The binder, a nanobody, covers a surface of small ubiquitin-related modifier (SUMO) from Glomeraceae where a strand runs beside a helix, with hydrophobic side chains between them and charged ones around them.

Target: MAFDDQSSSQIIRTDAVDPFISLRVIGNDRNEMTFRVKKTKPLQKLMEIYSERNGLSIGTLRFLYDGFRIKNDDTPESLEMENGDAIDVMVEQTGGGF

Starting nanobody: QVQLQESGGGLVQPGGSLRLSCAASGSISSNSLMGWYRQTPGNQRELVATILNGDIELYADSLKGRFTISRENAENTVYLQMNSLKPEDTAIYYCKYVELLSSGNSLQYWGQGTQVTVSS

The two are predicted to dock like this:
């Protein structure tokens, strides 16, 4: 049976799921930055951007969610992150780069 | 290799809105940030917002959601929508393009700036 409701153009309310989530990234220096990221994208790019802004190699930083290290291929979706969640950034405490 | 053209600055009353535009031309990288910084006299340039390819947005915490960055993918143009403007938002706003290199370094390009004035 064909649709009976194709008779007019209508303003279609967009109920599309917001593909973005807001994450707070908190460094040791109390510097807090808010990222809005797509839920399906790897967090590697977030970590790269944060590292570039701080003038540090990504390998000298650890990004933690709920106490666990975030891996390059993790996504907000795969980690079941919620809007407003925090990522803690820690710097390796070796004598090399600081 | 990248040229930036800002527009949209001007004079606005407190509580008003402005939309800044920055068009990038030249050799545009798929691994690049485009964003906005602002500078008041006697201060260093501070981050306002930056965006990677429409997938990741980064905002300075001090903005508290009053500003929204967006990017037109096909036109290499970034926009900053500024709402609820306050006199403290008065500054020169600079577009910045950052290409992230595989070495971990970056290439940075700046626009000439556009003045935003919020008169009390």
């Amino acid at each position: 049976m064909a649709f009976d409701d194709q008779s007019s153009s209508q303003i279609i309310r967009t109920d599309a799921v917001d593909p973005f989530i807001s994450l707070r990234v908190i460094g040791n220096d109390r510097n807090e930055m808010t990222f809005r990221v797509k839920k399906t994208k790897p967090l590697q790019k977030l970590m790269e951007i944060y590292s570039e802004r701080n003038g540090l190699s990504i390998g000298t930083l650890r990004f933690l969610y709920d106490g666990f290290r975030i891996k390059n291929d993790d996504t907000p979706e795969s980690l079941e992150m919620e809007n407003g969640d925090a990522i803690d950034v820690m710097v390796e405490q070796t004598g090399g780069g600081f | 290799q990248v040229q930036l053209q800002e527009s949209g600055g001007g004079l606005v009353q407190p509580g008003g809105s402005l939309r800044l535009s920055c068009a990038a031309s030249g050799s545009i990288s798929s691994n690049s940030l485009m964003g906005w910084y602002r500078q008041t006299p006697g201060n260093q340039r501070e981050l306002v917002a930056t965006i990677l390819n429409g997938d990741i947005e980064l905002y300075a915490d001090s903005l508290k959601g009053r500003f929204t960055i967006s990017r037109e993918n096909a036109e290499n143009t970034v926009y900053l929508q500024m709402n609820s403007l306050k006199p403290e938002d008065t500054a020169i706003y600079y577009c910045k393009y950052v290409e992230l290199l595989s070495s971990g370094n970056s290439l940075q390009y700046w626009g000439q700036g556009t003045q935003v004035t919020v008169s009390s």

All structures and outcomes here are computed predictions, untested by experiment. Residues are numbered sequentially along each chain, not by an antibody scheme. Substitutions are always in the nanobody, and each mutant is compared with the baseline, the best design so far.

## Mutant 1

Q: What do G54R and L58F, both in CDR2, do?

A: Computed binding goes down sharply, and no reliable pose emerges. G54 only grazes target F20 and K38, while L58 packs against target M33, F35 and R53. Either larger side chain might crowd the interface.

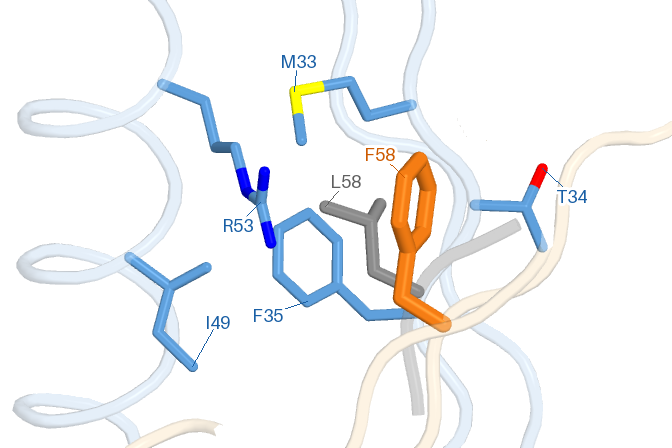
L58F near target M33, F35 and R53, with the old side chain gray, the new one orange and target residues blue. Here and below, any dashes link polar atoms that lie close in one sampled model; a bond that most other predictions lack is treated as absent in the text.

## Mutant 2

Q: What if L58F is paired with L100V in CDR3?

A: Again computed binding goes down steeply, with no dependable pose. Valine shortens a side chain that rests on target E52. The shared L58F is a suspect, but neither mutant isolates it.

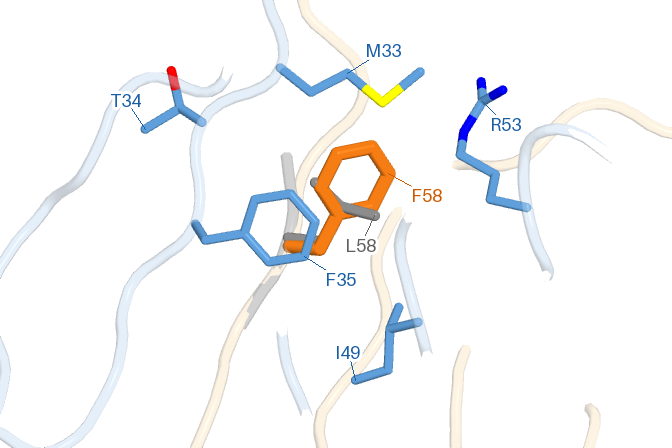
L58F beside target M33, F35, I49 and R53.

## Mutant 3

Q: How does Y59R in CDR2 fare?

A: Computed binding goes far down, and the pose becomes uncertain. Y59 hydrogen-bonds to target T34 backbone to backbone. Arginine could do the same, so this contact does not explain the loss.

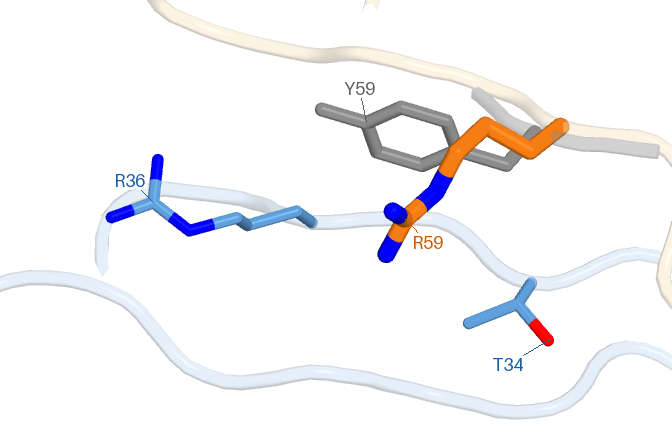
Y59R with target T34 and R36.

## Mutant 4

Q: What follows from V98N in CDR3?

A: Computed binding goes up. Valine hardly reaches target E52, whereas asparagine hydrogen-bonds to it, and binder L100 gains packing on target E48 and I49. An amide seems to suit this charged stretch of helix. V98N joins the baseline.

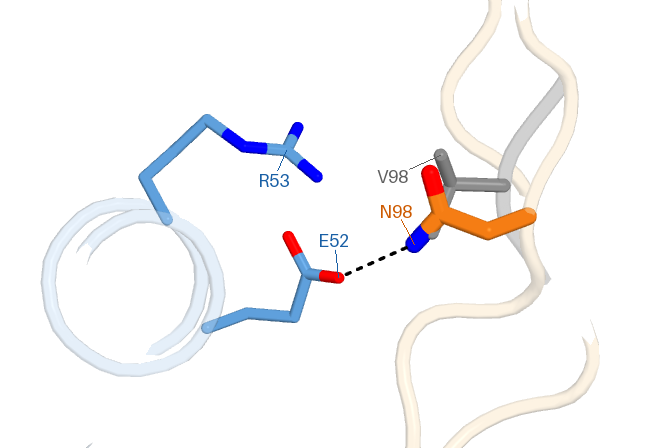
V98N with target E52 and R53.

## Mutant 5

Q: What about L58S with Y59K?

A: Computed binding goes down heavily, leaving no trustworthy pose. Serine probably cannot replace leucine's packing on target M33 and F35, but Y59, backbone partner of target T34, changes too, so the cause is unresolved.

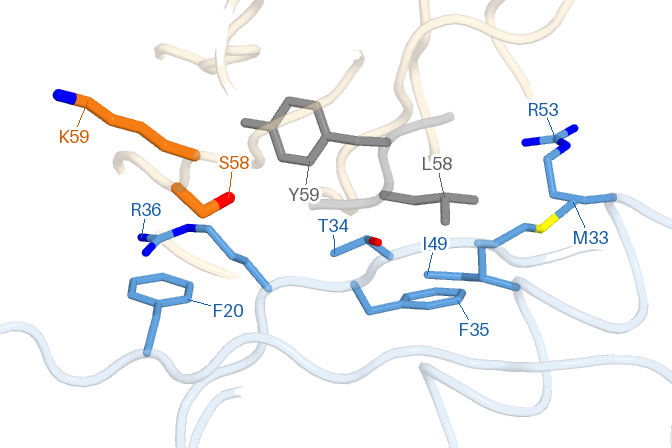
L58S and Y59K, laid onto the baseline pose, near target M33, T34, F35 and R36.

## Mutant 6

Q: Does I56V in CDR2 make a difference?

A: Computed binding goes down a long way. Valine still packs on target F35, V37 and I49 but loses K45, and binder L100 loses target E48 and I49. Even one carbon fewer appears to loosen the fit between strand and helix.

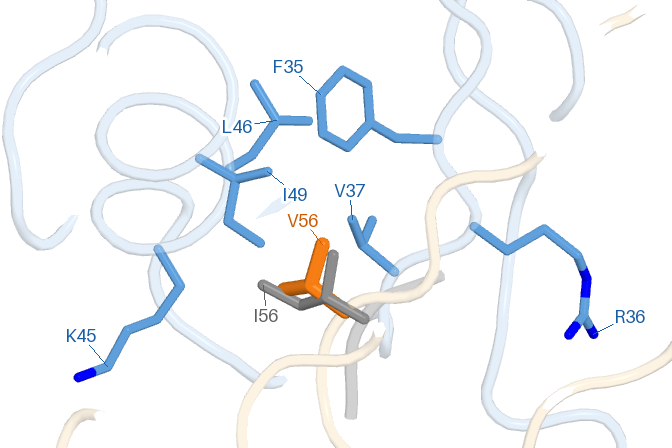
I56V among target F35, V37, K45 and I49.

## Mutant 7

Q: What happens with N31D in CDR1 and L52D in CDR2?

A: Computed binding goes up. D52 trades leucine's packing on target K45 and I49 for a salt bridge with K45, while D31 only brushes that lysine, to which N31 hydrogen-bonded. Binder I56 also gains target L46. Charge pairing plausibly helps, though neither substitution is tested alone. Both enter the baseline.

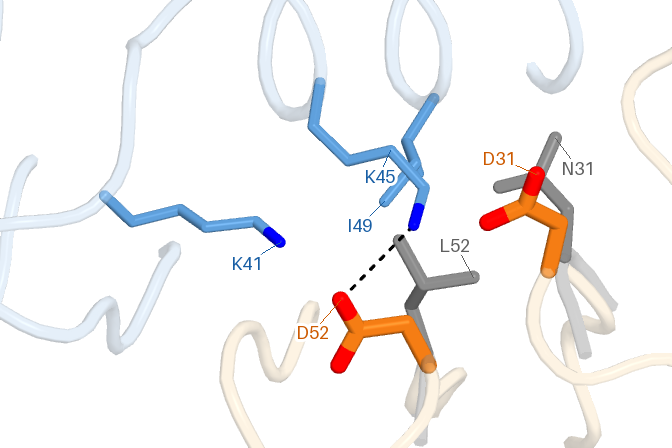
N31D and L52D near target K41, K45 and I49.

## Mutant 8

Q: How does D55Y in CDR2 compare?

A: Computed binding goes down sharply. Tyrosine keeps the backbone hydrogen bond to target K38 and the packing on K38 and K41, but forfeits both salt bridges, suggesting that the charge matters. Binder L58 also loses target R53.

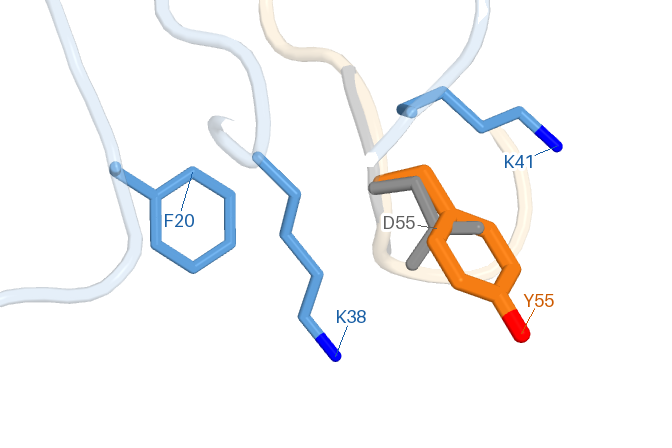
D55Y with target F20, K38 and K41.

## Mutant 9

Q: What do D52N and G54D do together?

A: Computed binding goes down. N52 packs on target I49 instead of forming a salt bridge with K45, which D54 scarcely reaches. Binder D55 loses its backbone bond to target K38 and its packing on both K38 and K41. Relocating the charge apparently does not compensate.

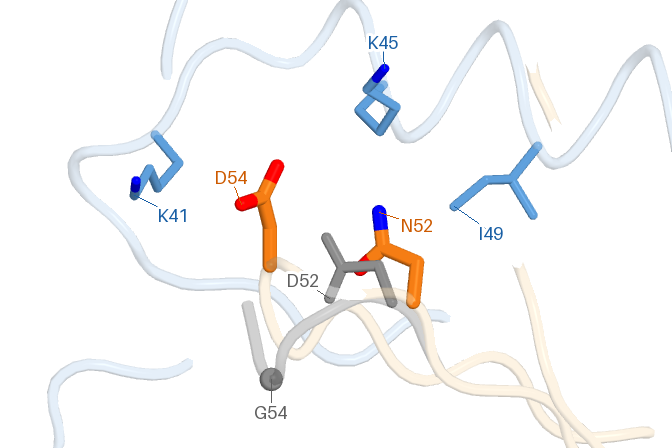
D52N and G54D near target K41, K45 and I49.

## Mutant 10

Q: What is the effect of I56W?

A: Computed binding goes down greatly. Tryptophan retains target F35, V37, K45 and I49 but loses K41 and L46, and binder D55 stops packing on target K38. The ring probably seats poorly in this groove.

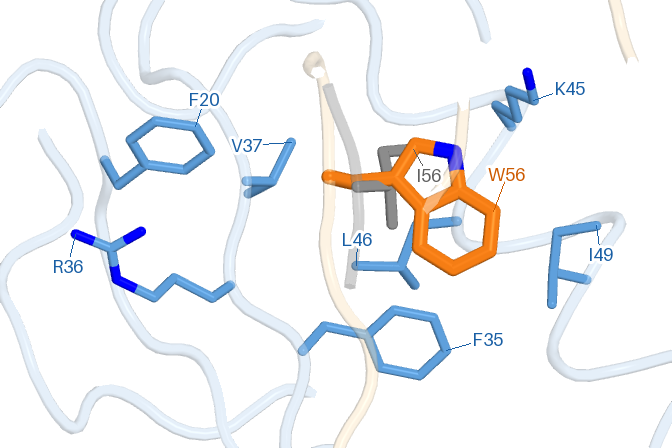
I56W among target F35, V37, K45, L46 and I49.

## Mutant 11

Q: How do E57Q in CDR2 and N98D fare?

A: Computed binding goes down. Q57 keeps its backbone bond and packing with target R36 but gives up the salt bridge. D98 gains one with target R53, yet sits near the like-charged E52. Either substitution could be responsible.

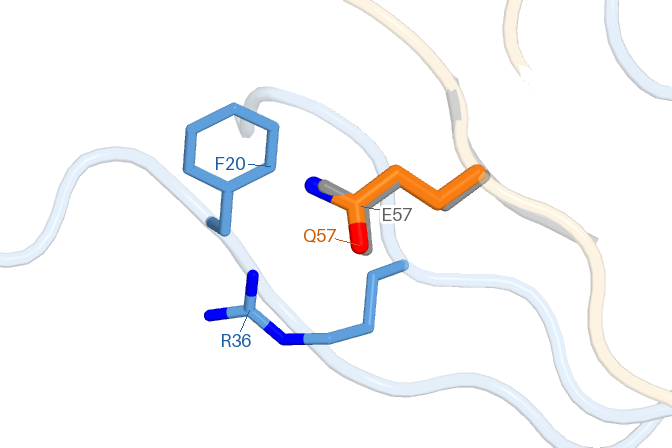
E57Q with target F20 and R36.

## Mutant 12

Q: What comes of D55V with Y59L?

A: Computed binding goes far down, without a credible pose. Valine cannot form salt bridges with target K38 and K41, which fits the D55Y result, although replacing Y59 opposite target T34 may contribute.

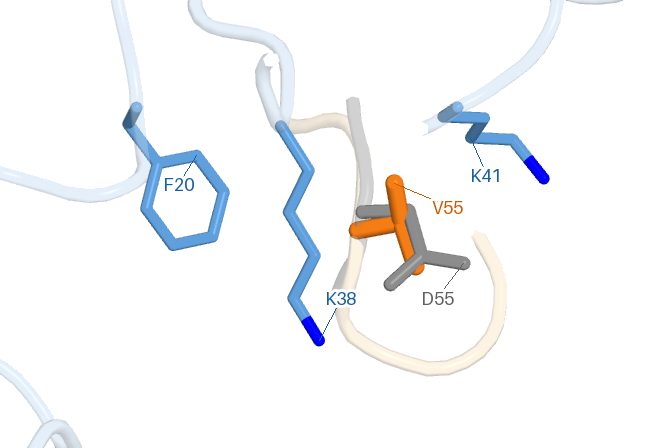
D55V with target F20, K38 and K41.

## Mutant 13

Q: What about I56A with K96H in CDR3?

A: Computed binding goes down steeply, and no pose is reliable. Alanine would leave much of isoleucine's groove empty, and mostly neutral histidine would likely give up K96's salt bridge to target E52. The two effects cannot be separated.

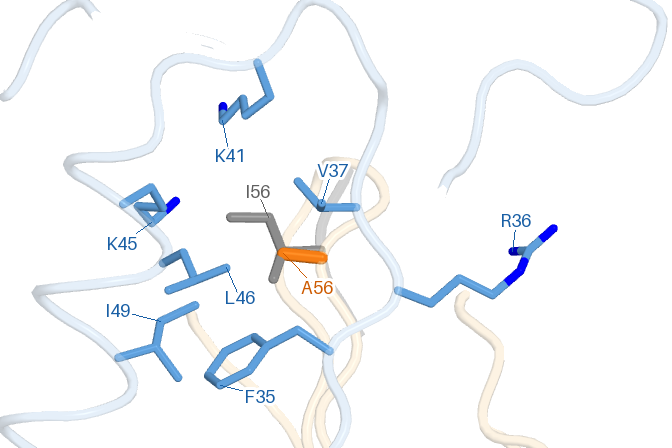
I56A, laid onto the baseline pose, among target F35, V37, L46 and I49.

## Mutant 14

Q: What does I56N do alone?

A: Computed binding goes down drastically, with the pose unresolved. Asparagine is near isoleucine in size, but burying its amide against target F35, V37, L46 and I49 is probably costly.

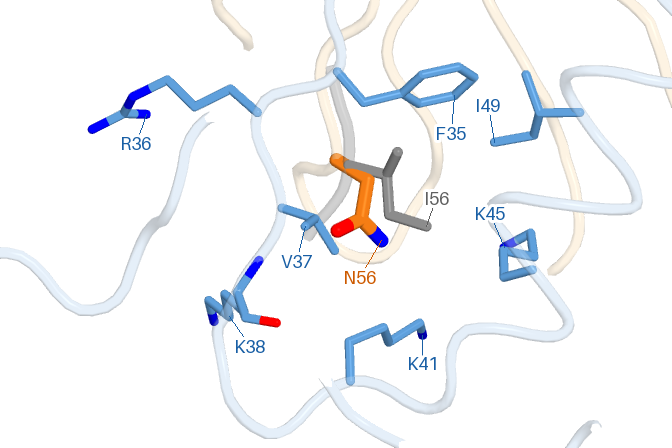
I56N, laid onto the baseline pose, among target F35, V37, K45 and I49.

## Mutant 15

Q: What happens when I56F accompanies E57W?

A: Computed binding goes down by a wide margin, and no convincing pose remains. Phenylalanine may fit isoleucine's groove poorly, while tryptophan lacks the charge that pairs with target R36. Neither is isolated here.

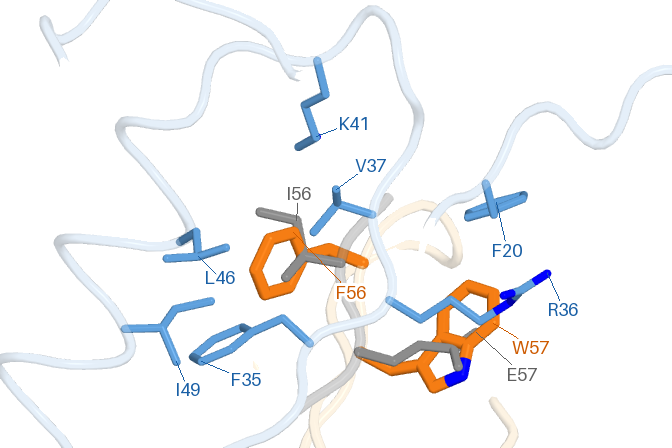
I56F and E57W near target F35, R36, V37 and I49.

## Mutant 16

Q: How do N98R and S106H, both in CDR3, compare?

A: Computed binding goes down. In this baseline, N98 and S106 only skim target E52. R98 forms a salt bridge with it, while H106 makes no lasting contact. These contacts do not explain the decline, and a new salt bridge evidently guarantees nothing.

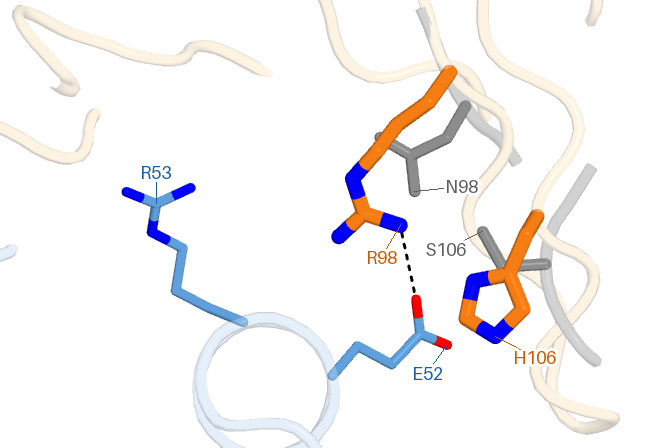
N98R and S106H near target E52 and R53.

## Mutant 17

Q: What do L101F and S103G in CDR3 bring?

A: Computed binding goes up. Neither original residue touches the target steadily, nor does G103, but F101 packs on target E48. The ring may extend the interface along the helix, or glycine may ease the loop's shape. Both are carried forward.

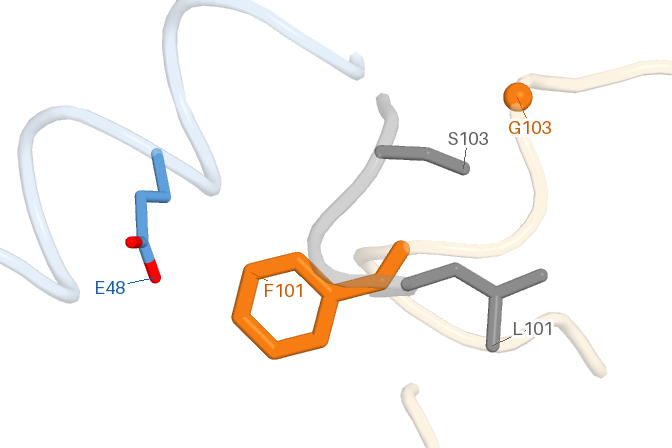
L101F and S103G with target E48.

## Mutant 18

Q: What does G54I do?

A: Computed binding goes down sharply. Isoleucine packs on target K45, and binder N53 gains a hydrogen bond to it. However, binder T50 loses target R53, and D55 loses its backbone bond to target K38, as in the mutant containing G54D. Glycine may permit a loop shape that side chains disturb.

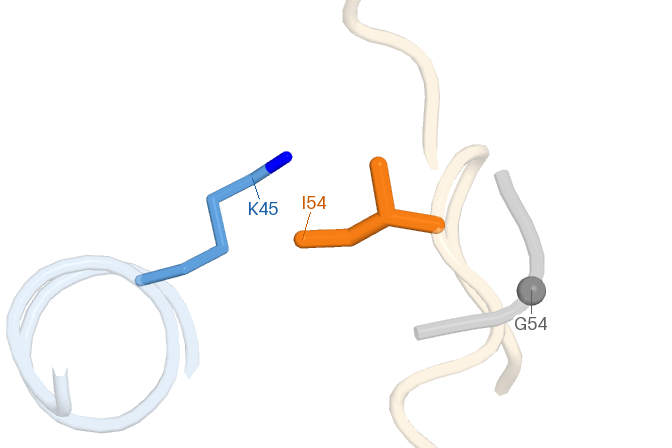
G54I with target K45.

## The resulting design

The best design is mutant 17, carrying N31D, L52D, V98N, L101F and S103G. Its computed binding is far above that of the start, and its interface is predicted with confidence.

Final nanobody: QVQLQESGGGLVQPGGSLRLSCAASGSISSDSLMGWYRQTPGNQRELVATIDNGDIELYADSLKGRFTISRENAENTVYLQMNSLKPEDTAIYYCKYNELFSGGNSLQYWGQGTQVTVSS

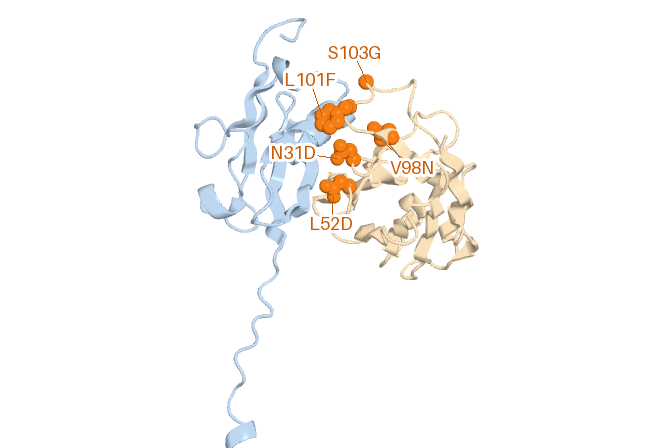
The final complex, with the target pale blue, the binder pale orange and side chains that differ from the start as orange spheres.

## What this target wants

The predictions favor a CDR2 that pairs with the target strand through the backbones of binder positions 55, 57 and 59. Isoleucine at 56 fills the groove formed by target F35, V37, L46 and I49, with leucine at 58 covering target M33 and F35.

Around this core, they favor acidic binder residues facing basic target residues: D52 with K45, D55 with K38 and K41, and E57 with R36. The evidence is most direct for D55. Along the helix, they favor neutral N98 hydrogen-bonding to target E52 and R53, with L100 and, less certainly, F101 adding packing.

They disfavor smaller, bulkier or polar replacements for binder I56, removing the CDR2 acids, and replacing G54 or Y59. Changing L58 or putting a charge at 98 also looks risky, though both are tested only alongside other substitutions.